A nanobody against a bacterial ribosomal subunit interface protein

The surface this nanobody covered was mostly helical, a mix of charged, polar and hydrophobic side chains bordered by the target's N-terminal strand and C-terminal tail. The target was a bacterial ribosomal subunit interface protein, or possibly one domain of it. Every structure and every effect on binding described here was computed, not measured.

Target sequence: MQIQINSDRNIQADERLAEFVRETLQNKLSRFADHVTRIEVHLSDENGHTKHDGNDKRCLLEARPEGMEPIAITEHAATVGQAVSGAADKMQRKLSSAIGKLRDKHTRAGSPDFSEPEAADPVDEVS

Starting nanobody: QVQLQESGGGLVQAGGSLRLSCTTSGLTSSINNISWFRQAPGEEREFVGAIGLRYGVTDYADSVKGRFTISRDNAKNTFYLQMNSLKTEDTAVYYCAAFRYSRGTLTPSYSYWGQGTQVTVSS

Predicted starting complex, target first:
């Protein structure tokens, strides 16, 4: 499963923001990785248009689960971090419900194989 | 080497509390989170909760949300699972785990596990 992060011109996406988004999605959504091919993240700042309510940051998440229609959710918050976290929570609930229905039909094992390492932590040469 | 060791398990009455510890060494920058799992006899290993190593983002399974809390002590490389309002169905061996992710992915490329600590909740 790949994470794609896009931002509108009103959001300065730097390395720190991208790392926070990746950590948040990994913590909250990685258990669905076997069922979802891609997650797209769209960050925007609705500056001036929502100033009075203070929730002018927006995060749109779109997940593409295999064998199902794409799932999209939107969250608004005062900060980009809060918008990302709230969107991830909503997506987690939607994916849990959708994939839980599939697991009930297929009686699939509940977890990926966490008991066996697929690769050691490599001492890889930097190229 | 990434190494993990759980401690603090034991016998506790239903409604009680217990705190587990996960002492870590050798965590590298490619390790994204510390997670807790549990496994009852004859059952599959079940996710309990996770904490991110850079920003402290937490997540919990619905069955434990509001009762369990993960925290960390950076000075001691130790992570805690505070378990409150324990129920008999919480009886299991509890494991802490660390996961390494390839850049830009949600699938762990490798996992590191402790040996587990038994938690028994009596009625």

Residues are numbered sequentially along each chain, without an antibody numbering scheme. At the start, the binder's CDR2 lay along the target helix from R16 to K28, while CDR3 reached the target's Q26, S30 and N-terminus. Each round made swaps in the incumbent, the best design so far, and was compared with it.

The first round tried S30F/Y55L. The binder's S30, in CDR1, had no steady contact, while Y55, in CDR2, rested against target E19, F20 and E23 and hydrogen-bonded to the backbone of R16. Predicted affinity fell, and the starting design stayed. The variant could not be placed reliably. Losing the broad ring may have hurt, but the paired swaps could not be separated.

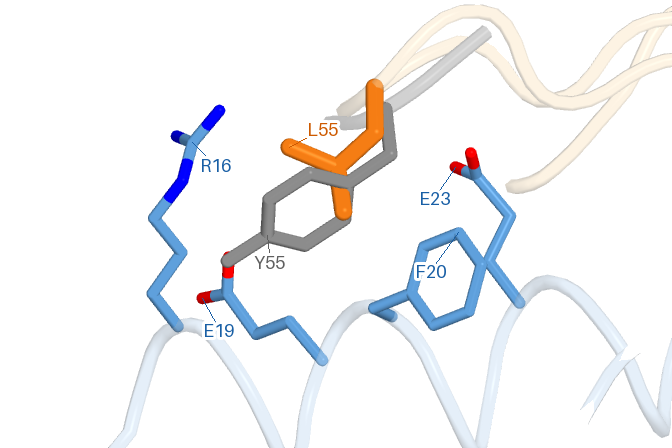
Y55L beside target R16, E19, F20 and E23, with the old side chain gray, the new one orange and target residues blue. These views use one predicted model apiece and draw its polar contacts as dashes; the text goes by what most predictions agree on, which may be fewer bonds.

Next came S111P, at a CDR3 serine with no lasting hold on the target. The modelled interaction got weaker, and the swap was dropped. No dependable pose emerged, and contacts did not explain the loss. Proline restricts the backbone, so it may have altered the loop's shape.

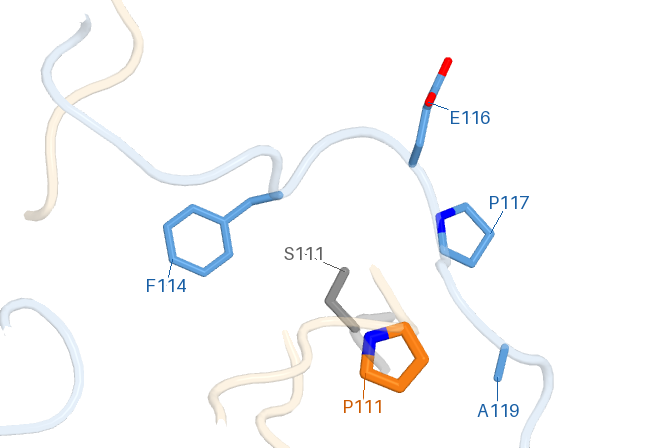
S111P with target F114, E116, P117 and A119.

N32W/F99S changed a CDR1 asparagine that grazed target E23 and Q26, and a CDR3 phenylalanine with no steady contact. Predicted affinity was about the same, so the incumbent remained. W32 lay against target Q26, while S99 found no partner. The pose shifted, costing binder D59 its salt bridge to target R31 and binder G104 its backbone bond to target I3, but easing the like-charge approach of D59 to target D89. Gains and losses may have cancelled.

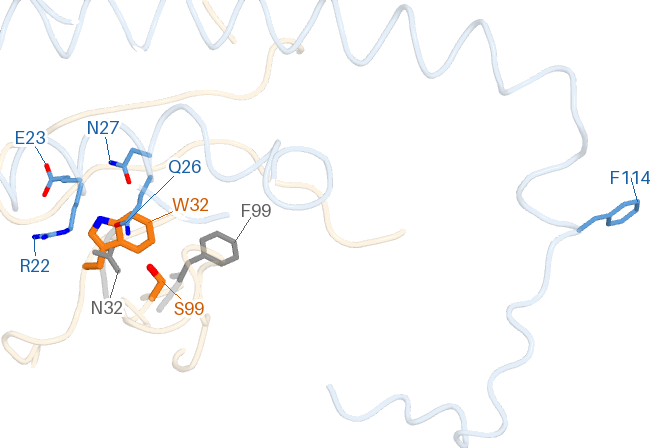
N32W/F99S with target R22, E23, Q26, N27 and F114.

Y101R replaced a CDR3 tyrosine that lay over target Q26 and S30 and hydrogen-bonded to the latter. This variant was expected to be a much weaker binder and was discarded. It had no trustworthy pose. A flexible, charged arginine was probably a poor substitute for a flat ring over these uncharged residues.

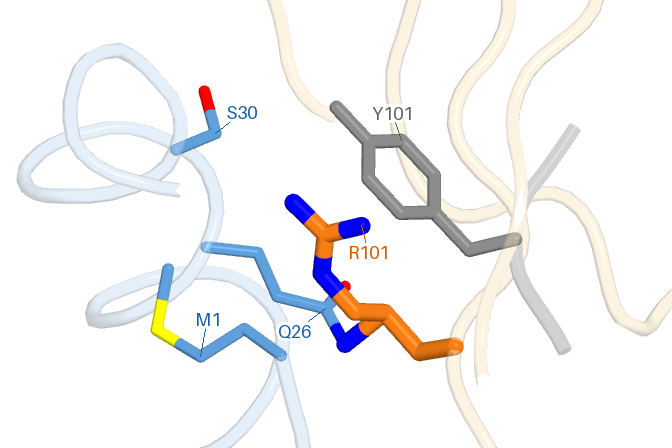
Y101R with target M1, Q26 and S30.

N32E/Y101M changed the same tyrosine together with the asparagine at the edge of target E23 and Q26. The modelled interaction weakened, leaving the starting design in place. The placement was again uncertain. Methionine lacks both ring and hydroxyl, and the glutamate could have been repelled by target E23, so either swap may have been responsible.

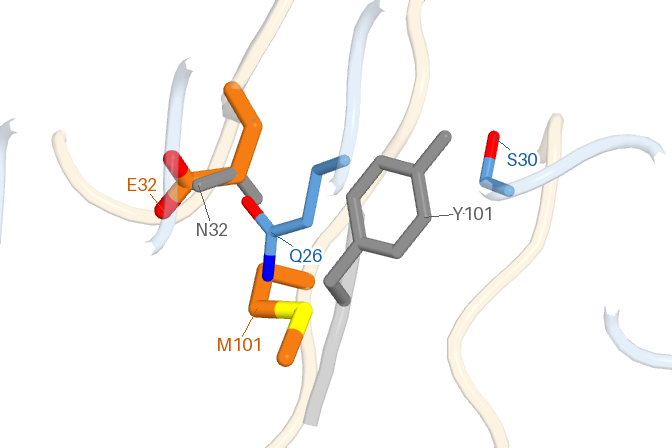
N32E/Y101M with target Q26 and S30.

Y55F removed just the hydroxyl from the CDR2 tyrosine, which touched target E19, F20 and E23 and bonded to the R16 backbone. Predicted affinity rose sharply, and this design became the incumbent. F55 gave up that hydrogen bond but packed against R16 itself, keeping the other contacts and its backbone bond to E23. The site, formed by a phenylalanine and the carbon stems of charged side chains, apparently suited a wholly nonpolar ring better.

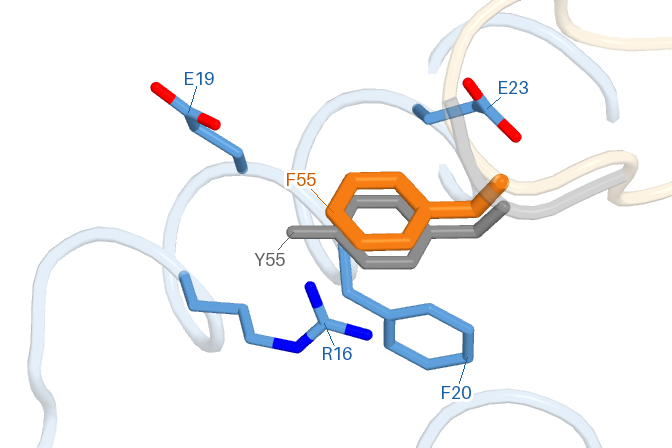
Y55F with target R16, E19, F20 and E23.

G52N/T105S altered a CDR2 glycine that brushed target E23 and N27, and a CDR3 threonine with a backbone hydrogen bond to target Q26. The modelled interaction became much weaker, and neither swap was kept. S105 preserved its bond, N52 gained one to target E23, and binder K65 formed a salt bridge with target D89. However, the pose moved, and binder R54, F55 and G56 all lost their backbone bonds to E23. A side chain at 52 may have pushed the loop off the helix, though T105S could have contributed.

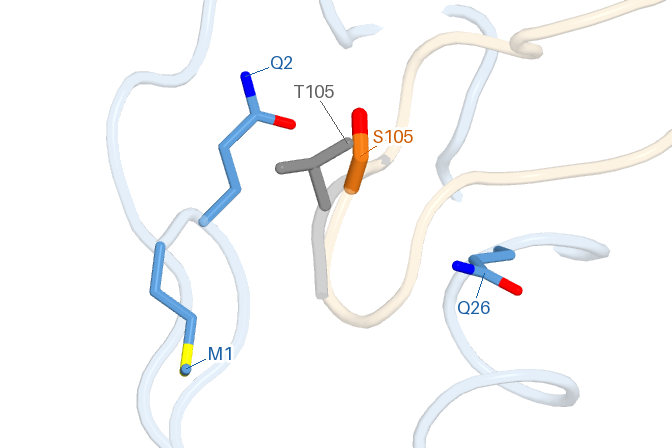
T105S with target M1, Q2 and Q26.

L106Q changed a CDR3 leucine nestled among target M1, I3, L25, Q26, L29, S30 and I39, with a backbone bond to M1. Predicted affinity dropped steeply, and the leucine stayed. Q106 only skimmed M1. In the shifted pose, binder G104 lost its bond to target I3, and binder V57 and Y101 came away from target F20 and S30, respectively. The largely hydrophobic pocket probably could not accommodate a polar amide, leaving the binder without an anchor.

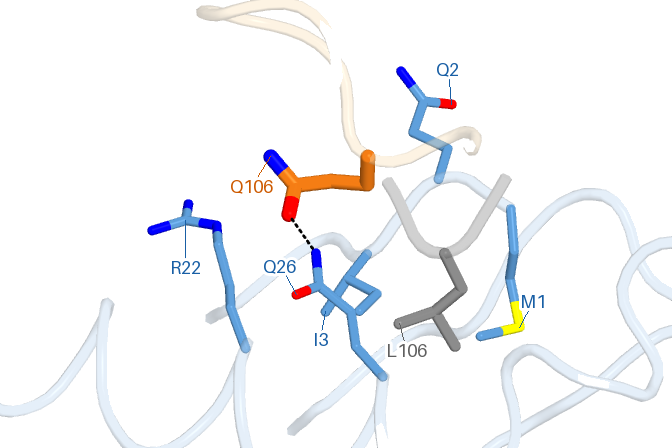
L106Q with target M1, Q2, I3, R22 and Q26.

Y110L targeted a CDR3 tyrosine that leaned on A119 and P122 in the target's tail and hydrogen-bonded to the A120 backbone. Predicted affinity hardly moved, and the incumbent was retained. L110 made no steady contact, and binder K65 no longer sat near the like-charged target R93. The tail contacts seemed to be worth little, perhaps because that segment is mobile.

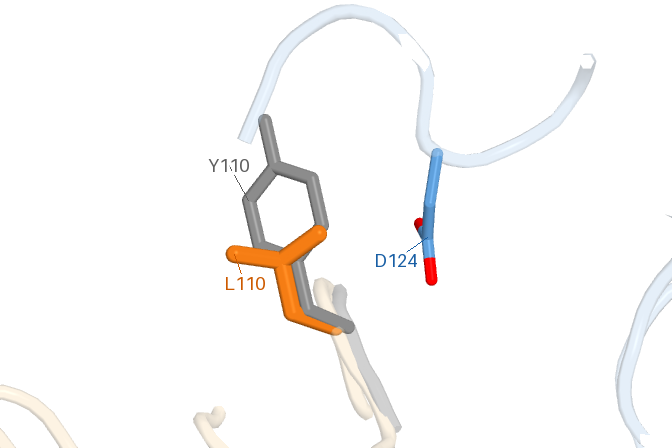
Y110L with target D124.

G52D returned to the glycine just touching target E23 and N27. The result was expected to bind far more weakly and was set aside. No reliable complex was found. Aspartate would add bulk where there had been no side chain and put a negative charge beside E23, both plausible causes.

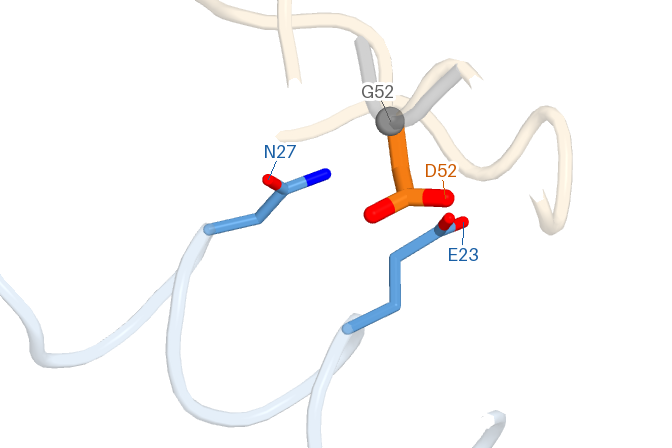
G52D with target E23 and N27.

G52E/Y110L combined a swap at that glycine with replacement of the tyrosine on the target's tail. The modelled interaction was far weaker, so the incumbent held. This variant also lacked a credible pose. Since Y110L alone had made little difference, G52E was the likelier cause. Every variant with a side chain at 52 had fared poorly, suggesting a shortage of room.

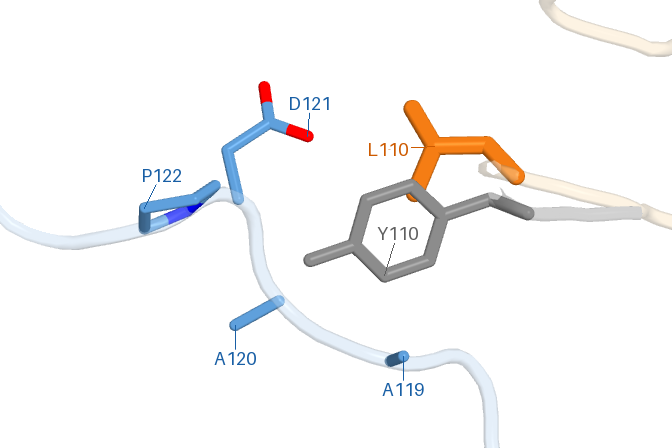
Y110L with target A119, A120, D121 and P122.

N33Q/F99L lengthened a CDR1 asparagine that hydrogen-bonded to target N27 and shrank the CDR3 phenylalanine, which in the incumbent grazed target A109. The modelled interaction got stronger, and both swaps joined Y55F in a new incumbent. Q33 only lightly touched target Q26 and N27, and L99 had no steady contact. The pose shifted, however, bringing binder V57 against target N27 and giving binder S102 a backbone bond to target Q26. The benefit was probably indirect, through better seating, and neither swap could be credited alone.

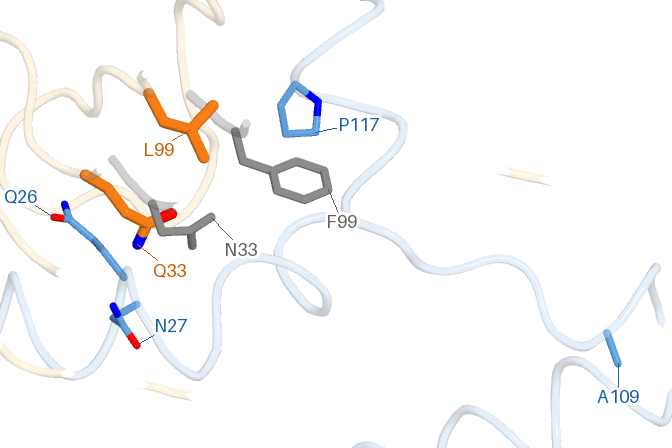
N33Q/F99L with target Q26, N27, A109 and P117.

V57L enlarged a CDR2 valine that fitted against target F20, E23, T24 and N27, with backbone bonds to E23 and N27. Predicted affinity fell a long way, and the valine was kept. The variant could not be positioned with confidence. Both residues are hydrophobic, so shape was the likely problem, with the longer leucine crowding a spot that suited compact valine.

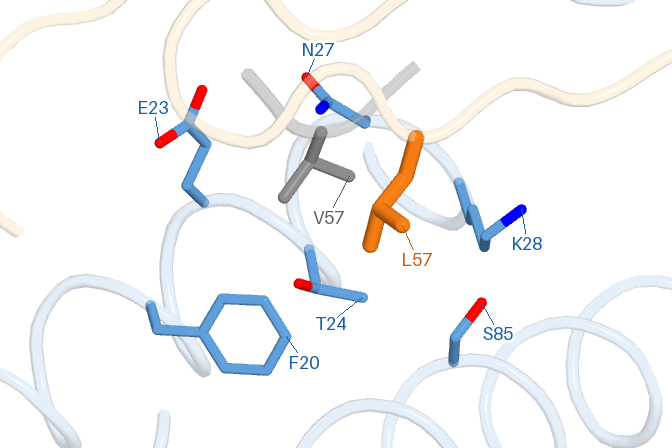
V57L with target F20, E23, T24, N27, K28 and S85.

F55P replaced the ring lying across target R16, E19, F20 and E23. A much weaker binder was predicted, and the swap was rejected. There was no convincing pose. Proline offers far less surface and has no backbone NH, so it could have disrupted both the packing and the loop's hydrogen bonding.

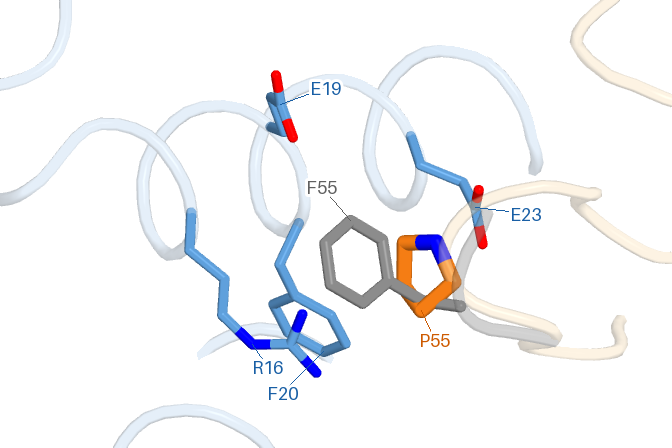
F55P with target R16, E19, F20 and E23.

Q33F put an aromatic ring in place of the glutamine that skimmed target Q26 and N27. The modelled interaction weakened greatly, and the incumbent was unchanged. With no dependable pose, the cause was unclear. A rigid, bulky ring may not have fitted beside these polar residues as asparagine and glutamine had.

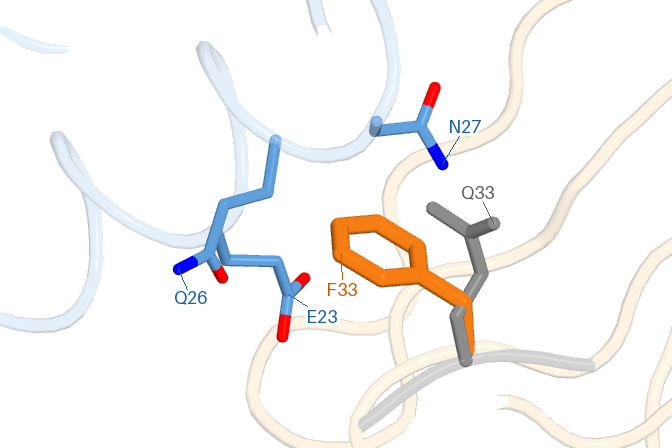
Q33F with target E23, Q26 and N27.

F55L exchanged the phenylalanine on target R16, E19, F20 and E23 for a smaller hydrophobic residue. Predicted affinity was much lower, and F55 remained. The variant had no reliable placement. Echoing the first round, now without a second swap, this suggested that hydrophobicity was not enough and that the site needed a flat aromatic face.

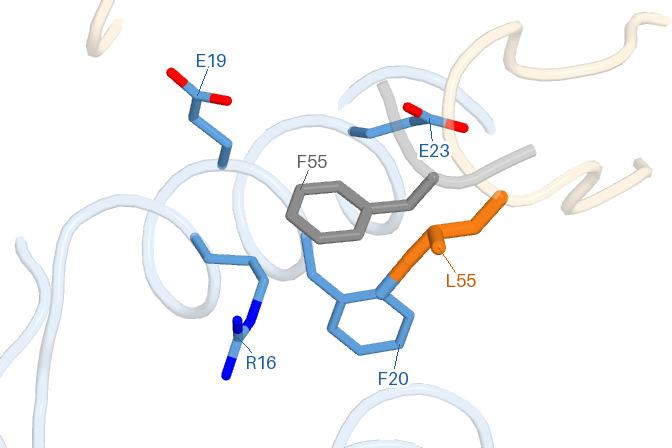
F55L with target R16, E19, F20 and E23.

The best design overall carried N33Q/Y55F/F99L. It was expected to be a much stronger binder than the starting nanobody, although its modelled interface was only moderately confident.

Final nanobody: QVQLQESGGGLVQAGGSLRLSCTTSGLTSSINQISWFRQAPGEEREFVGAIGLRFGVTDYADSVKGRFTISRDNAKNTFYLQMNSLKTEDTAVYYCAALRYSRGTLTPSYSYWGQGTQVTVSS

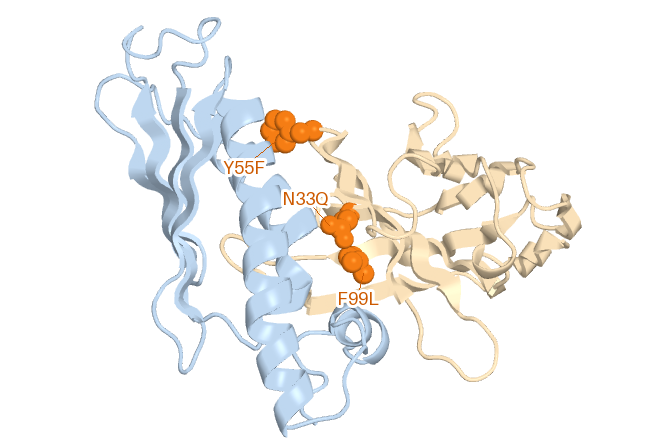
The whole final complex, with the target pale blue, the binder pale orange and side chains that differ from the start as orange spheres.

For this target, the predictions favored two nonpolar anchors: phenylalanine at binder position 55, across target R16, E19, F20 and E23, and leucine at 106, in the pocket lined by target I3, L25, L29 and I39. They also favored glycine at 52 and compact valine at 57, which appeared to let the CDR2 backbone bond to target E23 and N27, and tyrosine at 101 over target Q26 and S30. Glutamine at 33 and leucine at 99 helped as a pair, while the tail contact at 110 seemed dispensable. The predictions argued against a side chain at 52, especially an acidic one, a nonaromatic residue at 55 or 101, extra bulk at 57, a large ring at 33, a polar residue at 106 and proline at 111.